Interviewer: The target is a CoA-binding protein from Bacteroidota, or possibly one domain of it: MKTLVIGATTNKERYAYRAINSLIDKSHQVVAIGVKPGMALDVEIETEKIPFKSVDTVTLYVNPTIQKEYYDYVVSLKPRRVIFNPGTENPEFVQLLEQNGIDSEIACTLVLLATNQY

The starting minibinder is: KSAQELLDVFKEFLPMVEEETGGNKKLVWSYFKMVRDPAEKNPDDENLVEAFREFKELVKKKYQ

Designer: All structures and binding effects here are computed, and none is measured.

Interviewer: Would swapping Y31F into the binder make it better?

Designer: Probably not; the prediction is worse. Y31, on the binder's second helix, rests against target P86 and E89 and hydrogen-bonds to E89. Phenylalanine keeps the ring but lacks the hydroxyl, and the candidate has no reliable pose. That suggests the hydrogen bond matters.

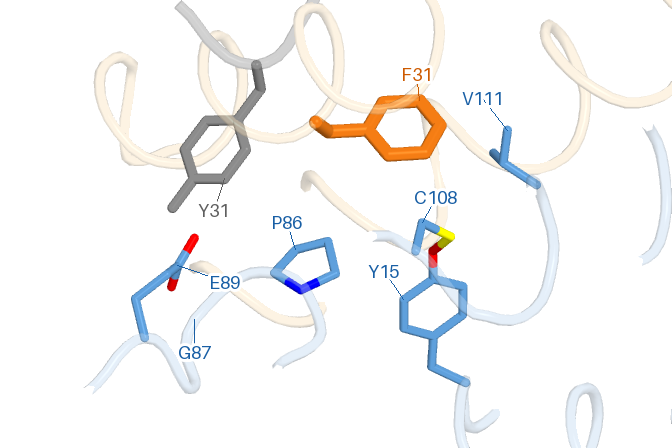
Y31F near target P86 and E89, with the old side chain gray, the new one orange and target residues blue. Dashes in these pictures mark polar contacts in a single prediction; the text follows the consensus of the predictions, so the two can differ.

Interviewer: Is E20N favourable or unfavourable for binding?

Designer: Neither; it is predicted to be about neutral. Both side chains touch target G87 from the binder's first helix, so the charge seems dispensable. Elsewhere, binder Y31 gains target A107, while binder M34 trades target P86 and I106 for V111 and L112. We keep the starting sequence as the working design.

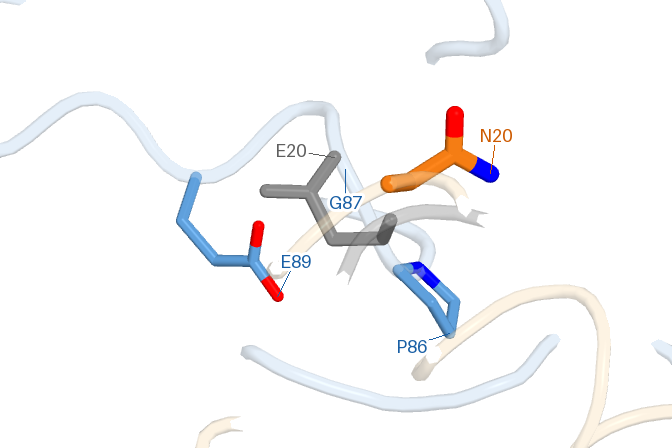
E20N beside target P86, G87 and E89.

Interviewer: Which way does binding move with L48G?

Designer: Sharply downward in the prediction. L48, on the binder's third helix, only grazes target T115, yet the candidate finds no dependable pose. Glycine removes the side chain and favours helices poorly, so the damage may be to the binder's own fold.

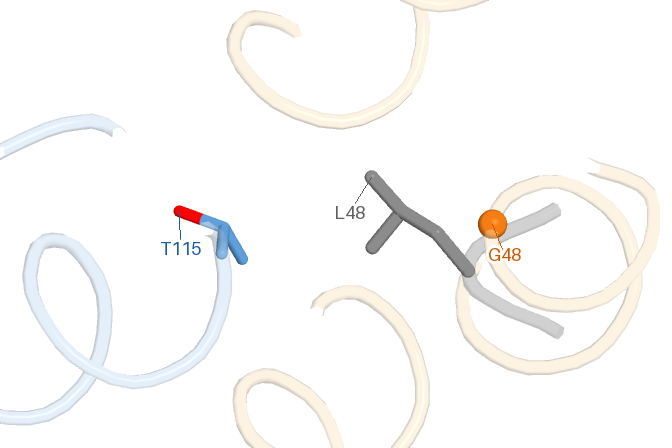
L48G near target T115, with the candidate overlaid on the earlier pose.

Interviewer: Suppose I claim Y31A beats the working design. Do you agree?

Designer: I disagree; it is expected to bind worse. Alanine has neither the ring that lies against target P86 nor the hydroxyl that can bond to E89, and the model cannot place this candidate with confidence.

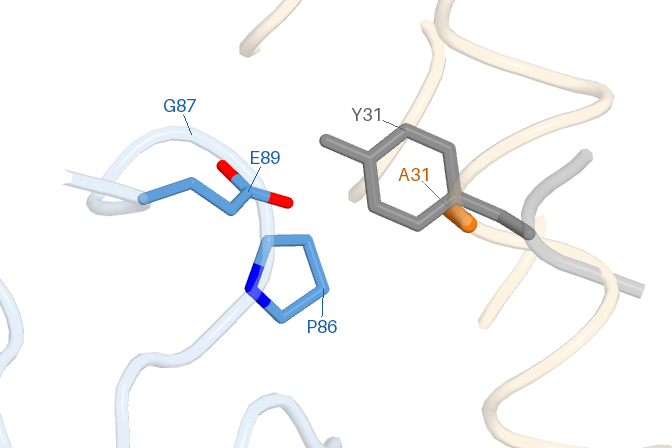
Y31A beside target P86, G87 and E89.

Interviewer: Would Y31W improve the binder?

Designer: Probably not; it looks worse, again with an uncertain pose. Tryptophan is aromatic and can donate a hydrogen bond, but it is bulkier and its donor sits elsewhere. I infer that target P86 and E89 suit tyrosine's particular geometry.

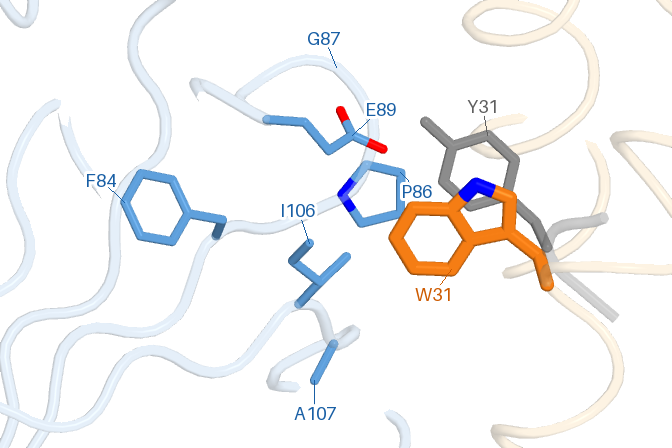
Y31W with target F84, P86, E89 and I106.

Interviewer: Does E12V help or hurt?

Designer: It is predicted to hurt. E12, on the binder's first helix, forms a salt bridge with target R18 and a backbone hydrogen bond with target Y15. Valine cannot pair with arginine and is less comfortable in a helix. Either could explain why no convincing pose emerges.

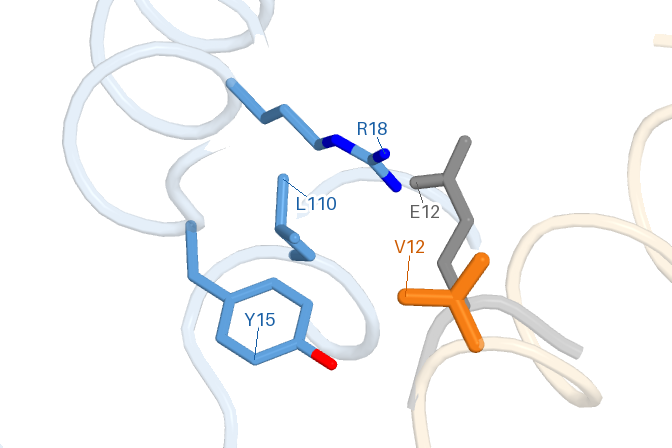
E12V near target Y15, R18 and L110.

Interviewer: What direction does binding take with E12K+Y31L?

Designer: Steeply downward, as modelled, with no trustworthy pose. Lysine puts a positive charge where the binder paired with target R18, and leucine gives up the hydroxyl available to target E89. Both are plausible liabilities, but their shares cannot be separated.

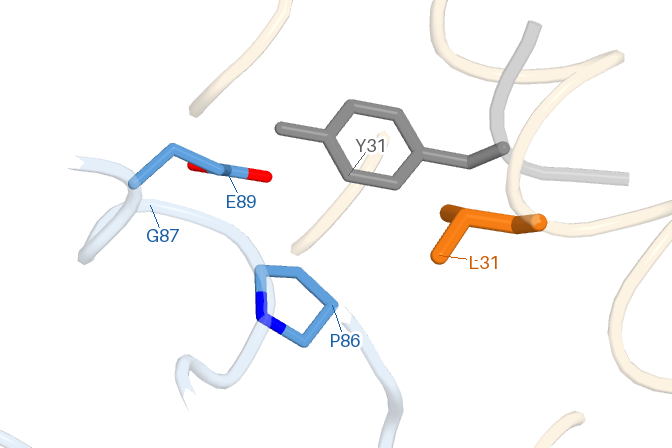
Y31L near target P86, G87 and E89, with the candidate overlaid on the earlier pose.

Interviewer: P15E makes a better binder than the working design. Agree or disagree?

Designer: Agree; it is predicted to bind far better and becomes the working design. Old and new residues alike only brush target Y15, though binder E12 now packs against that tyrosine. The contacts say little about so large a gain. Proline disrupts helical hydrogen bonding, so replacing it may steady the first helix, and the added negative charge may suit nearby target R18.

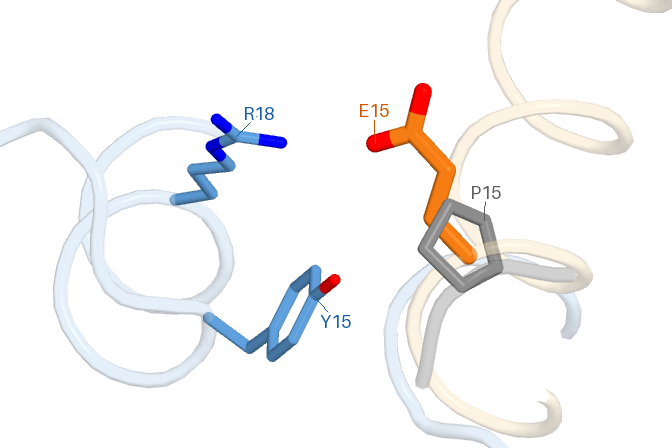
P15E beside target Y15 and R18.

Interviewer: Would P38A improve on that?

Designer: Probably not; it looks far worse. P38, on the binder's second helix, touches target T115 and Q117, whereas alanine keeps only T115. Binder Y31 gains target I106, but binder F10, E12 and E20 lose target V111, Y15 and G87, respectively. Such scattered losses suggest this proline helps set how the binder sits.

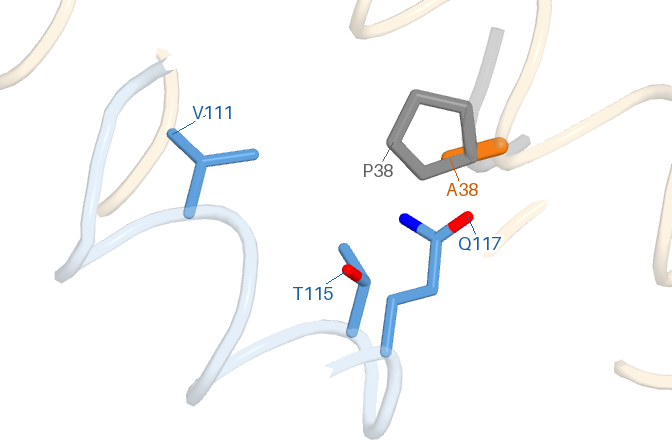
P38A near target V111, T115 and Q117.

Interviewer: Is V35D favourable or unfavourable?

Designer: Unfavourable, by prediction. V35, on the binder's second helix, packs against target V111, while aspartate makes no lasting contact. The binder shifts: its K1, L6 and V9 leave target A114, and new contacts form with target L110, E89 and I106. A charge is probably unwelcome on this nonpolar patch.

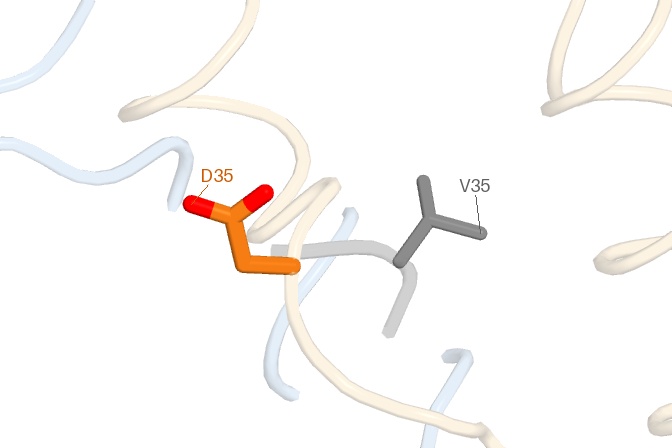
V35D with the old binder overlaid on the new pose and no target residue close enough to draw.

Interviewer: Which way does L6I+M34I move binding?

Designer: Upward in the prediction, so both swaps enter the working design. On the binder's first helix, I6 only skims target A114, which L6 packed against. On the second, I34 keeps target A107 but drops methionine's contacts with P86 and I106. Less contact doesn't explain a gain. The stiffer isoleucines may hold a better shape, but neither can be credited alone.

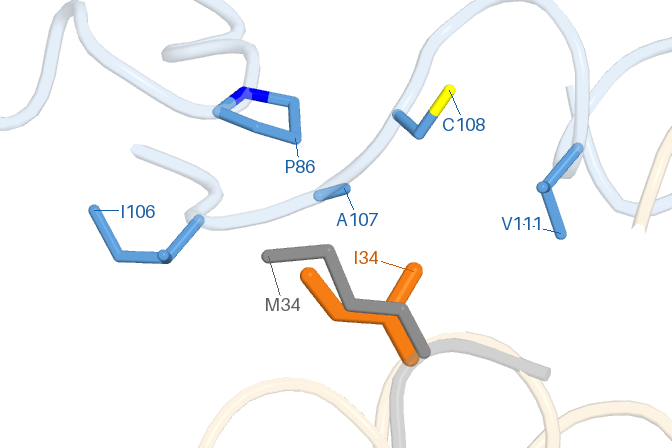
M34I among target P86, I106, A107, C108 and V111.

Interviewer: Say I claim P38A improves this updated working design. Do you agree?

Designer: I disagree; it is again predicted to be far worse. Alanine keeps target T115 and loses Q117, and binder V17 leaves target P86. Binder K41 picks up Q117 and binder N42 hydrogen-bonds to the backbone of T115, apparently without making up for the proline.

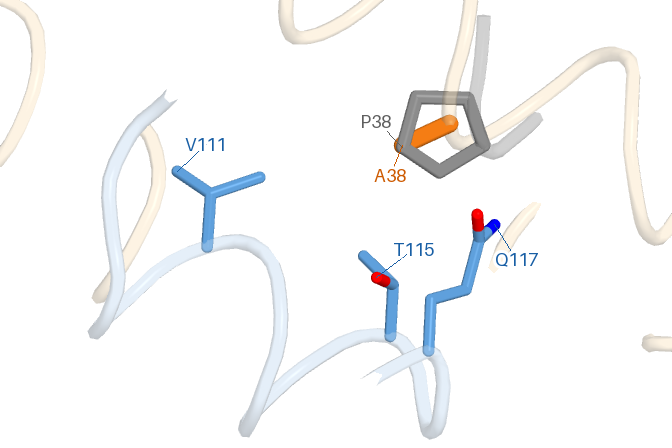
P38A beside target V111, T115 and Q117.

Interviewer: Would P38V make a better binder?

Designer: Probably not; it comes out worse. Valine keeps both target T115 and Q117, and binder N42 adds a hydrogen bond to Q117, but binder E12 no longer packs on target Y15. Preserving the local contacts is not enough, which points to a role for proline's constrained backbone.

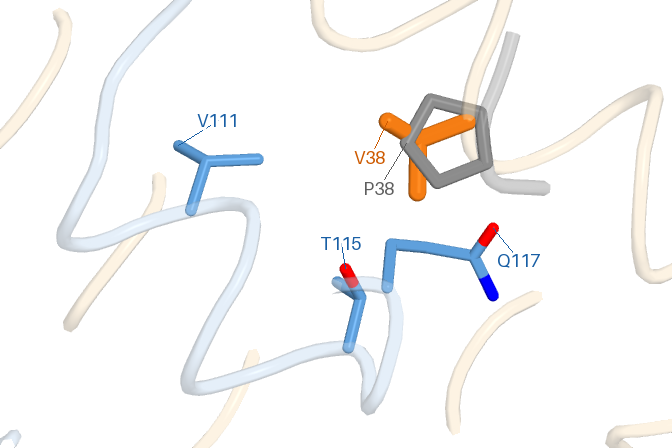
P38V beside target V111, T115 and Q117.

Interviewer: Is V35L good or bad for binding?

Designer: Bad, and by a wide predicted margin. Binder V35 makes only light contact with target V111 in the working design. Leucine packs against it, and binder M16 gains target C108. Those contacts don't account for the drop; perhaps this position needs a compact side chain as well as a nonpolar one.

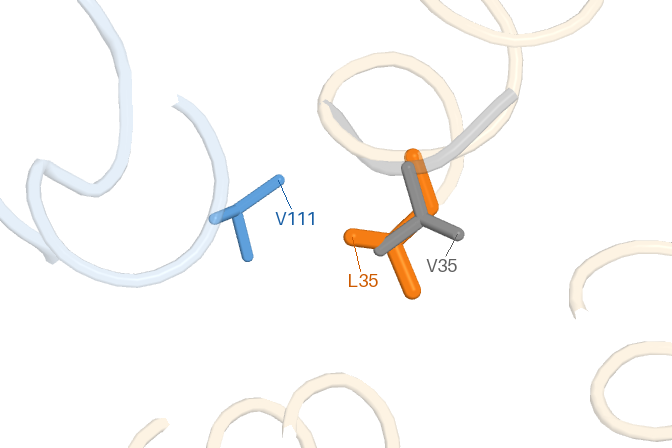
V35L next to target V111.

Interviewer: Where does binding go with E20A?

Designer: Upward, as computed, and A20 joins the working design. Glutamate lay against target P86 and G87; alanine scarcely reaches them, while binder V35 now packs on target V111. Since asparagine made little difference earlier, losing the charge is unlikely to be the whole reason. Alanine's small size and preference for helices may help the binder settle.

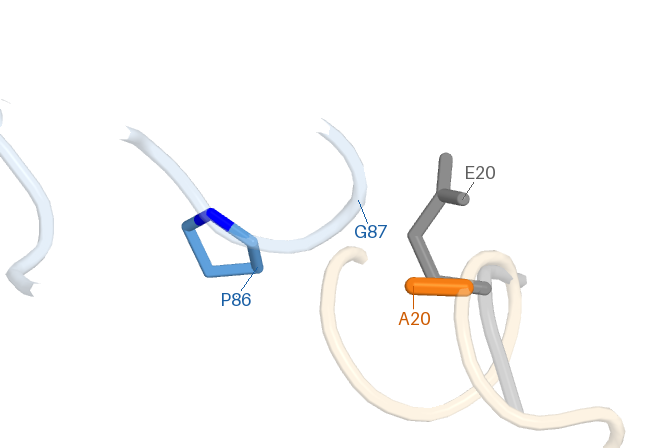
E20A beside target P86 and G87.

Interviewer: K1Q+P38A outperforms the working design. Agree or disagree?

Designer: Disagree; it is expected to bind worse. At the binder's N-terminus, glutamine touches target A114 just as lysine did. A38 keeps target T115 and exchanges packing on Q117 for a backbone hydrogen bond. Binder K41 gains Q117, and binder V35 loses target V111. P38A is the likelier cause given its earlier results, though K1Q is untested alone.

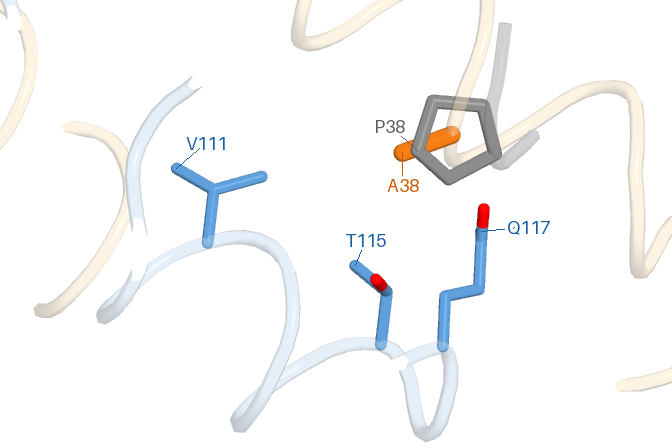
P38A with target V111, T115 and Q117.

Interviewer: Would V35T+L48F make the binder better?

Designer: Probably not; it looks far worse, with no reliable pose. In the working design, binder V35 packs on target V111 and binder L48 on target T115. Threonine adds polarity to the first contact and phenylalanine adds bulk to the second, so either or both could be responsible.

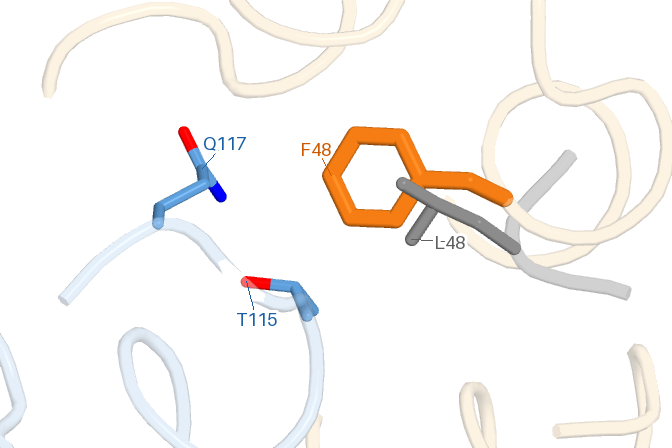
L48F near target T115 and Q117.

Interviewer: Is E15P+I34E favourable or unfavourable?

Designer: Strongly unfavourable in the prediction. Proline returns to the binder's first helix, still only brushing target Y15. Binder E34 keeps target A107, loses V111, and touches C108, hydrogen-bonding to its backbone. Binder A20 gains target P86, but binder F13 loses it and binder Y31 stops packing on target E89. Undoing P15E probably costs something, as may a charge on this nonpolar surface, but the pair doesn't isolate either.

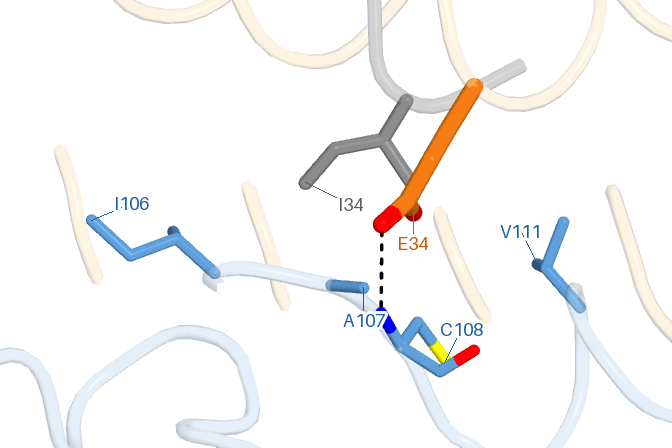
I34E among target I106, A107, C108 and V111.

Interviewer: Which design comes out best overall?

Designer: The one carrying L6I+P15E+E20A+M34I, which has a confidently modelled interface and is predicted to bind far better than the start. Its sequence is: KSAQEILDVFKEFLEMVEEATGGNKKLVWSYFKIVRDPAEKNPDDENLVEAFREFKELVKKKYQ

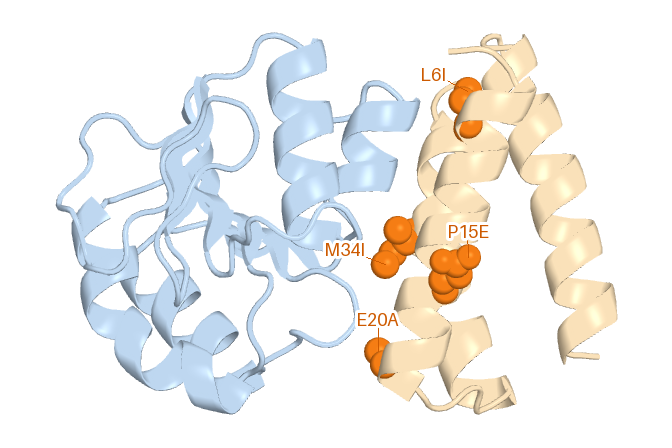
The final complex, with the target pale blue, the binder pale orange and side chains that differ from the start as orange spheres.

Interviewer: What does this target want from a binder?

Designer: The predictions favour a nonpolar centre with polar anchors at its edges. Binder V9, F10, F13, M16, V17 and I34 cover target P86, A107, C108, L110, V111, A114 and T115, though most of those binder positions were never varied. The anchors are glutamate at binder position 12, pairing with target R18, and tyrosine at 31, packing on target P86 and hydrogen-bonding to E89.

They also favour valine at binder position 35 against target V111, proline at 38 against T115 and Q117, and leucine at 48 beside T115. Glutamate at 15 and alanine at 20 help despite hardly touching the target, and the isoleucines at 6 and 34 are supported as a pair.

The things to avoid are proline at 15, glycine at 48, charge or extra bulk at 35, and replacing E12, Y31 or P38. Adding contacts is no guarantee of stronger predicted binding here, where the gains seem to depend as much on the shape of the binder's helices.